Researcher: The target is a redoxin domain-containing protein from Algoriphagus, or possibly one domain of it: MKSLSSYLLLVVILLSSCSDHPTTITFPDGLEEIQLGSNSESLCLDCPNKLVGYIDLSQRNPYFMKVNPDLWRDLHDNYPELEVIWVFAGENDKMNKQKLVEFLIEFDYPFSVLYDRQNSFFEHNKLVNVSFENIWIQSYFVRGEDIILSAEPGISELFQEQLDDFLELE

The starting minibinder is: QLSEEIRELFEEVRELLGESELFEEFEEFKNGDEESAVNNAYYFLADEAEEFEDEEKAIRLIQKLERIIYLLKREERQ

Modeller: Every structure here is computed, and every gain, loss or tie is an estimate rather than a measurement.

Researcher: The first step changes the binder's tyrosine 43 to histidine, in helix 3. What happens?

Modeller: It scores level with the starting design, which remains the template for further substitutions. Tyr43 hydrogen-bonds to target Asn134 and rests against Ile137. Histidine instead bonds to the Ile135 backbone and touches Trp136, apparently an even trade along one loop.

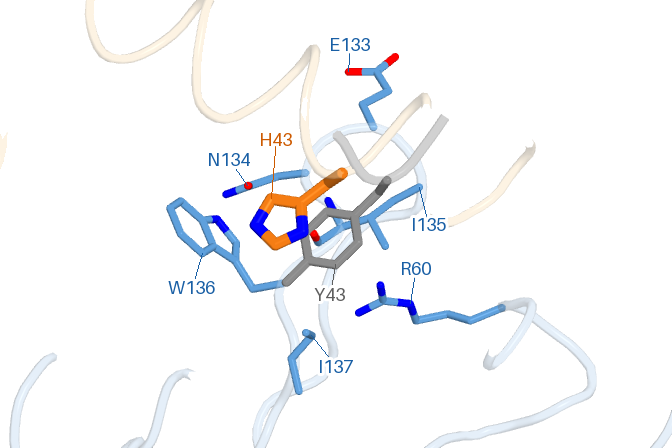
Tyrosine 43 to histidine near target Asn134 to Ile137, with the old side chain gray, the new one orange and target residues blue. Here and below, any dashes link polar atoms that lie close in one sampled model; the description keeps to bonds found in a majority of the models.

Researcher: What about asparagine 40 to phenylalanine, a turn earlier?

Modeller: The ranking hardly moves. Asn40 only grazes target Glu133, whereas the ring meets Phe132. However, binder Asp47 loses its hydrogen bond to the target's Asn61 backbone, which may offset the added packing.

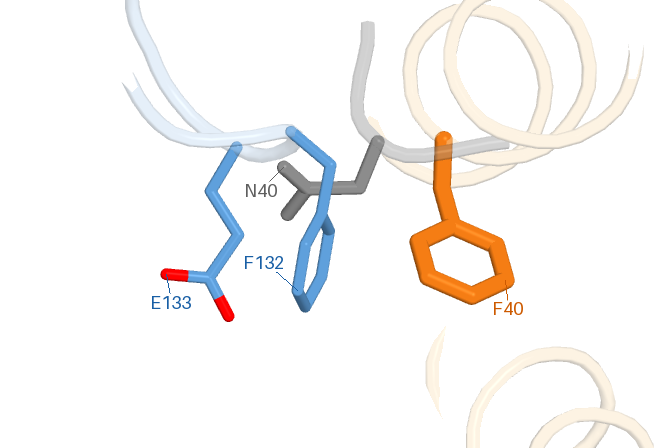
Asparagine 40 to phenylalanine, with target Phe132 and Glu133.

Researcher: And glutamate 55 to tryptophan, in helix 4?

Modeller: That ranks worse. Glu55 hydrogen-bonds to target Tyr63 and forms a salt bridge with Lys66. Tryptophan yields no reliable placement, so the cause is uncertain, but a bulky neutral ring cannot replace that charge pairing.

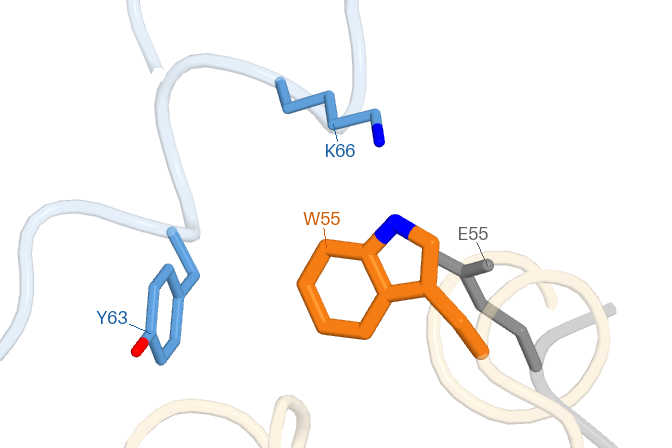
Glutamate 55 to tryptophan, with target Tyr63 and Lys66.

Researcher: Further along that helix, how does glutamate 66 to glutamine fare?

Modeller: It comes out even. Glu66 lies against target Gly154 and Ile155, and the similarly shaped glutamine keeps the Gly154 contact. The negative charge seems dispensable in this template.

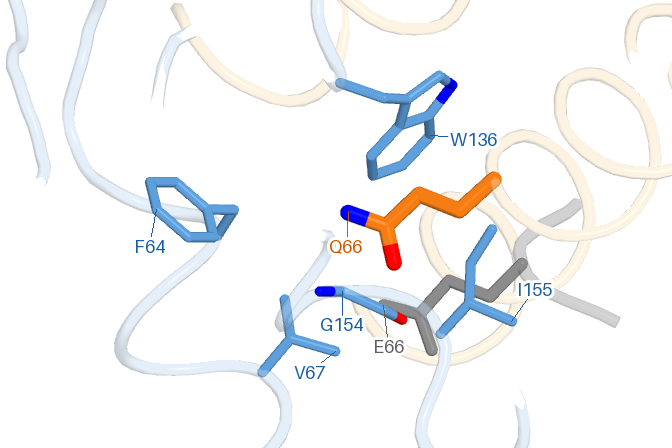
Glutamate 66 to glutamine, near target Gly154 and Ile155.

Researcher: And glutamate 66 to methionine?

Modeller: Another tie. Methionine retains target Gly154 and exchanges Ile155 for Val67, so a flexible nonpolar chain also appears to fit. The template keeps glutamate.

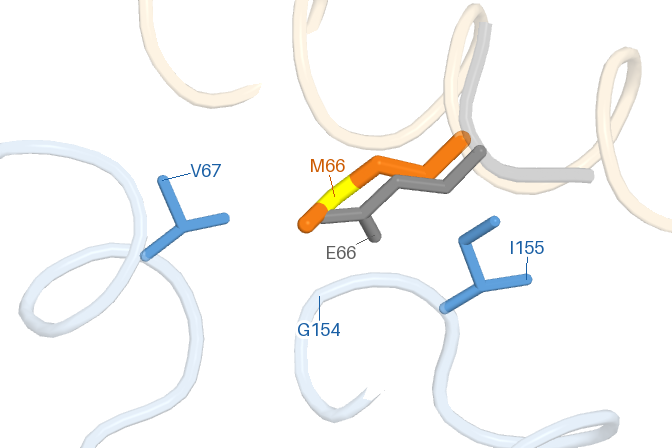
Glutamate 66 to methionine, with target Val67, Gly154 and Ile155.

Researcher: What does alanine 49 to lysine do in helix 3?

Modeller: It scores about the same. Ala49 sits against target Tyr63, while lysine finds no lasting partner and the binder shifts. Binder Asp47 loses its salt bridge to target Arg60, but binder Tyr43 and Ala46 reach target Phe64, perhaps compensating.

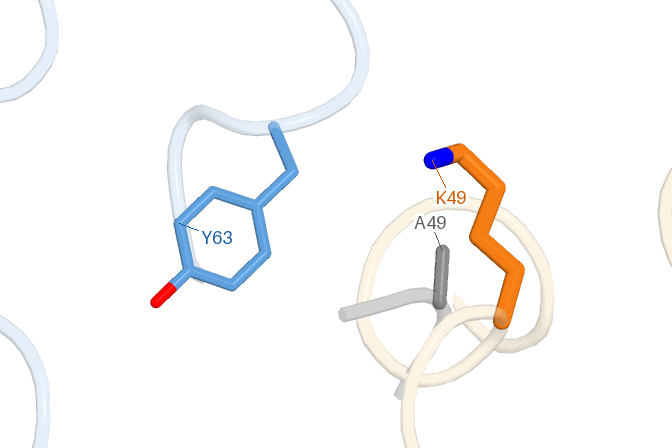
Alanine 49 to lysine, beside target Tyr63.

Researcher: Next is tyrosine 43 to glutamine.

Modeller: This comes out ahead in the prediction and becomes the template. Position 43 leaves target Asn134 and Ile137 to lie against Arg60 and hydrogen-bond with it. A slim, flexible amide may suit that polar neighbour better than either ring does.

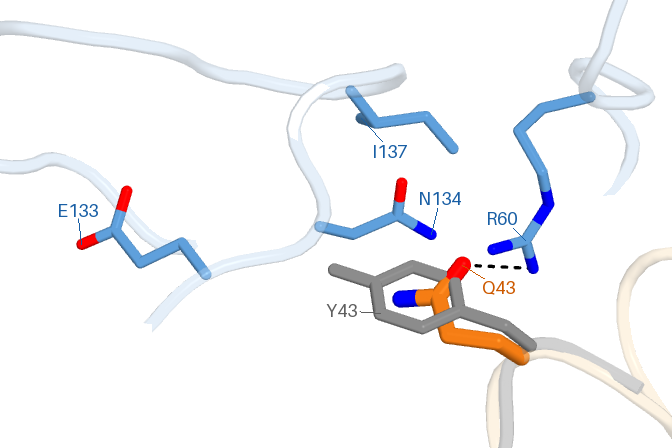
Tyrosine 43 to glutamine, with target Arg60, Asn134 and Ile137.

Researcher: How about alanine 58 to leucine, in helix 4?

Modeller: It scores above the template and is carried forward. Alanine makes no consistent contact, but leucine reaches target Tyr63 as binder Glu50 leaves it. A hydrocarbon side chain is plausibly a better cover for that aromatic ring.

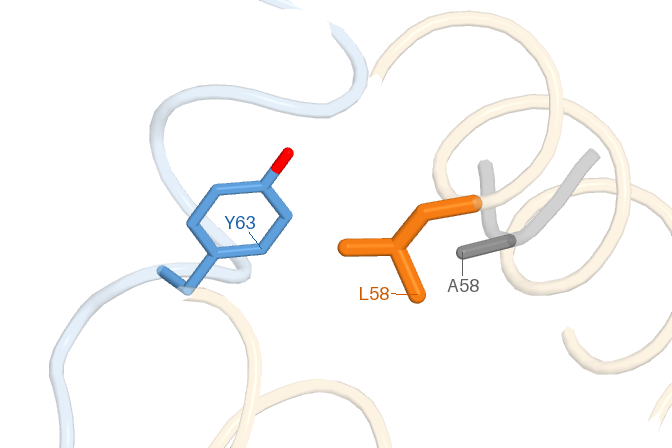
Alanine 58 to leucine, beside target Tyr63.

Researcher: With those in place, what about glutamate 66 to lysine?

Modeller: It ranks far worse. In this template Glu66 hydrogen-bonds to target Asn68, besides touching Gly154 and Ile155. The lysine variant has no dependable binding geometry. Since uncharged replacements are tolerated earlier, I suspect the positive charge, though the template also differs.

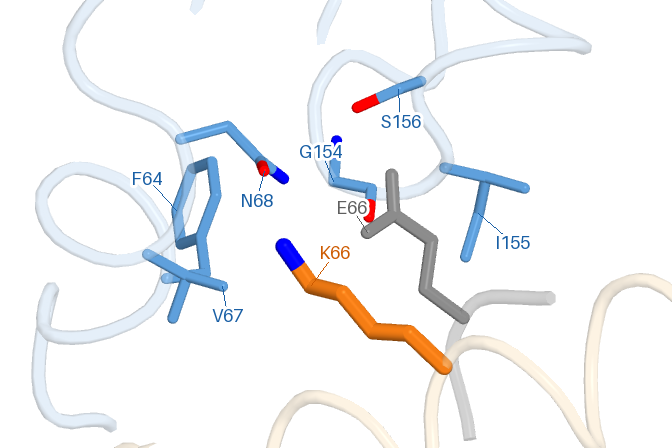
Glutamate 66 to lysine, overlaid on the template's pose near target Asn68, Gly154 and Ile155.

Researcher: And tyrosine 42 to serine, in helix 3?

Modeller: That falls far behind in the prediction. Tyr42 hydrogen-bonds to the backbone of target Gly154. Serine also has a hydroxyl, but seems too short to deliver it and holds no contact. Neighbouring binder Gln43 also loses a hydrogen bond to target Arg60.

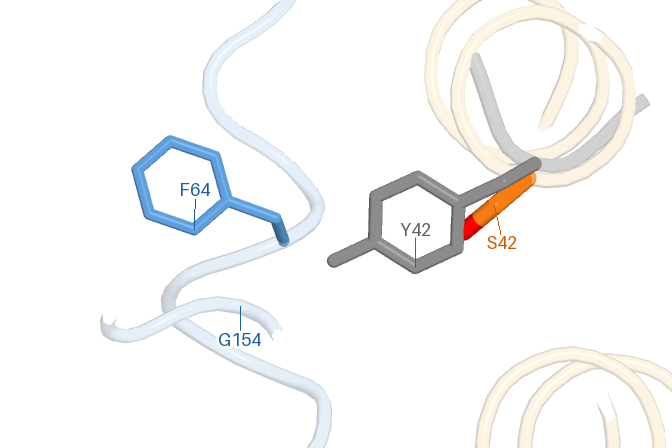
Tyrosine 42 to serine, with target Phe64 and Gly154.

Researcher: What comes of alanine 46 to asparagine, a turn along?

Modeller: It ranks better, giving a new template. Alanine just brushes target Asn61 and Tyr63, whereas Asn46 hydrogen-bonds to the backbones of Asn61 and Phe64. Its amide can both donate and accept, which probably suits this stretch of backbone. Binder Glu50 gains a bond to target Asn61, and binder Gln43 gives up a bond to target Arg60 and meets Phe132.

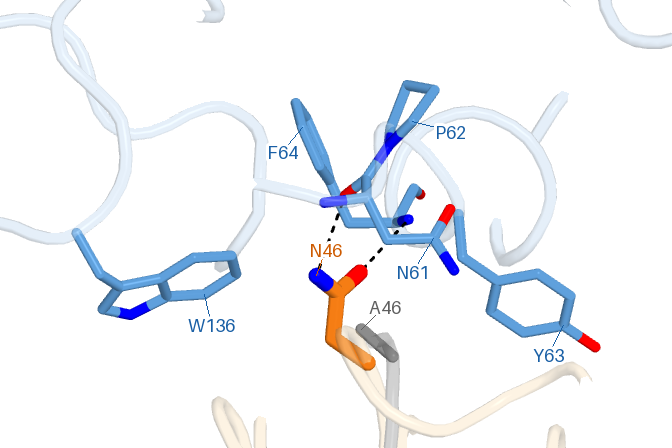
Alanine 46 to asparagine, with target Asn61, Tyr63 and Phe64.

Researcher: How does alanine 49 to lysine behave in this template?

Modeller: Now it scores far below. Lysine touches target Tyr63, as alanine does, but binder Asn46 loses its backbone bond to target Asn61, and binder Tyr42 and Gln43 lose packing. Perhaps the earlier design can shift to accommodate a long side chain, while this one pays for any displacement.

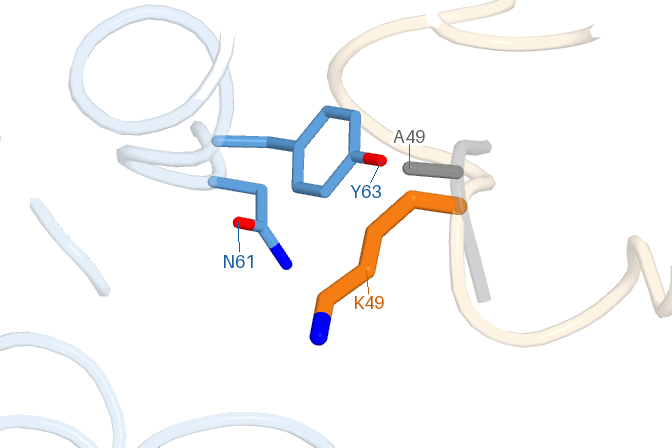
Alanine 49 to lysine, with target Asn61 and Tyr63.

Researcher: What about asparagine 40 to glutamine?

Modeller: The ranking is essentially unchanged. Asn40 now rests on target Phe132, and the longer amide does likewise, so the template keeps asparagine.

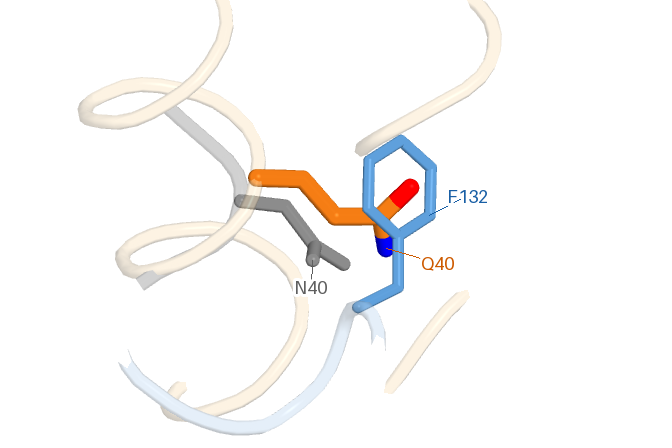
Asparagine 40 to glutamine, beside target Phe132.

Researcher: And tyrosine 70 to valine, in helix 4?

Modeller: It comes out behind. Tyr70 spans Glu157, Leu158 and Glu161 on a target helix, hydrogen-bonding to the last. Valine lacks the reach and the hydroxyl, and loses Glu161. A new salt bridge from binder Arg74 to that glutamate apparently cannot compensate, and binder Gln63 and Glu66 lose hydrogen bonds too.

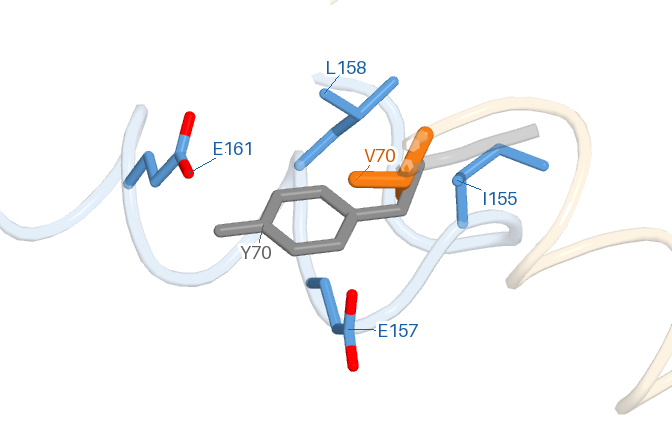
Tyrosine 70 to valine, with target Glu157, Leu158 and Glu161.

Researcher: What does glutamine 43 to glutamate do?

Modeller: It ties with the template, so glutamine stays. The side chain trades target Phe132 for Trp136. Both residues are slim and flexible, which may matter more here than charge or a particular partner.

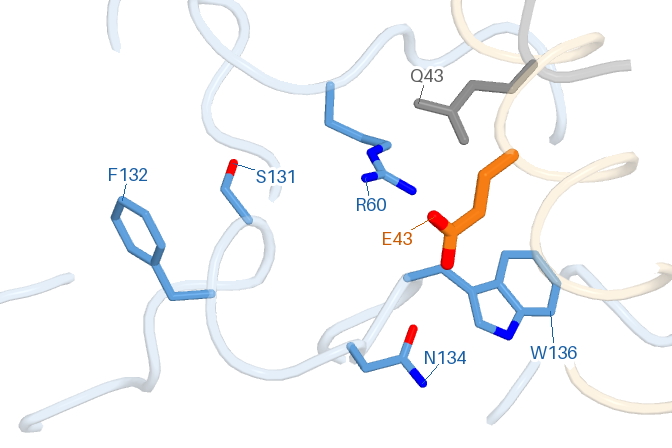
Glutamine 43 to glutamate, with target Arg60, Phe132 and Trp136.

Researcher: And glutamate 50 to asparagine, also in helix 3?

Modeller: It ranks alongside the template and is not adopted. The shorter side chain loses the hydrogen bond to target Asn61 and scarcely reaches it, suggesting that this bond contributes little.

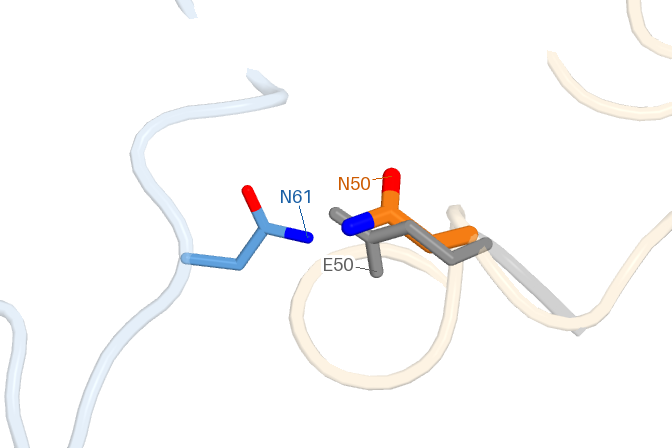
Glutamate 50 to asparagine, beside target Asn61.

Researcher: What about glutamate 66 to isoleucine?

Modeller: That scores below the template. Glu66 now hydrogen-bonds to target Asn68 and Ser156 while lying against Gly154 and Ile155. Isoleucine keeps only Ile155. Nonpolar methionine ties earlier, so the trouble may be isoleucine's branched shape, or polar bonds that matter more in this template.

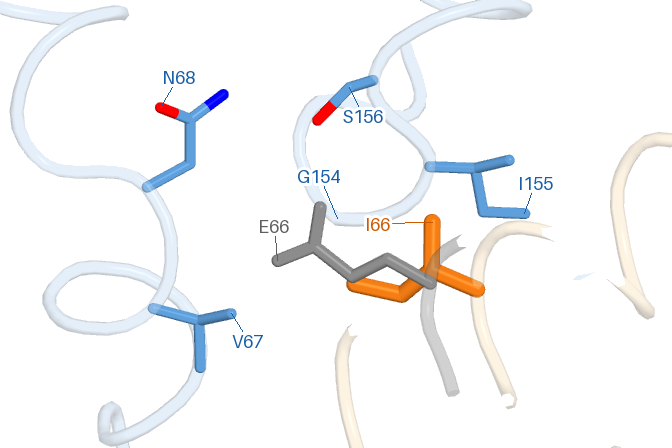
Glutamate 66 to isoleucine, with target Asn68, Gly154, Ile155 and Ser156.

Researcher: Which design comes out best overall?

Modeller: The one combining tyrosine 43 to glutamine, alanine 58 to leucine and alanine 46 to asparagine. It ranks far better than the start, with a confidently predicted interface: QLSEEIRELFEEVRELLGESELFEEFEEFKNGDEESAVNNAYQFLNDEAEEFEDEEKLIRLIQKLERIIYLLKREERQ

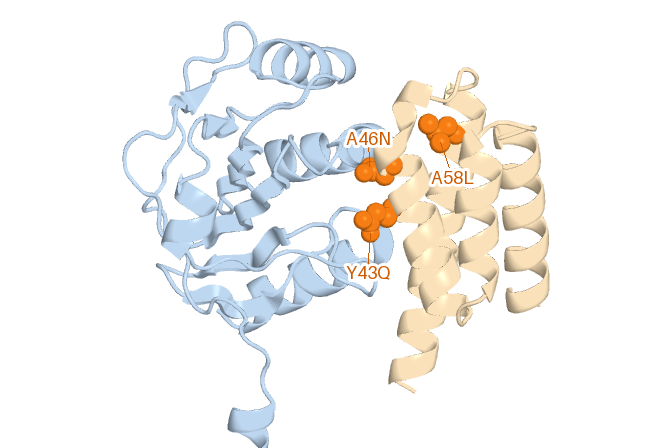
The final complex, with the target pale blue, the binder pale orange and the substituted side chains as orange spheres.

Researcher: So what does this target want from a binder?

Modeller: On helix 3, the predictions favor a long aromatic residue with a hydroxyl at 42, reaching target Gly154, a slim polar side chain at 43, and asparagine at 46 to bond with the target's Asn61 and Phe64 backbone. Position 49 is best kept small beside target Tyr63, while 40 and 50 tolerate the substitutions tried.

On helix 4, they favor leucine at 58 against target Tyr63, glutamate at 55 for target Tyr63 and Lys66, glutamate at 66 for target Asn68 and Ser156, and tyrosine at 70 reaching target Glu161. The modelled interface also pairs binder Asp47, Arg67 and Arg77 with target Arg60, Glu157 and Glu161 respectively, though no step tests those positions.

The predictions argue against shrinking the binder's tyrosines at 42 and 70, tryptophan at 55, lysine or isoleucine at 66, and lysine at 49 once the surrounding contacts are established.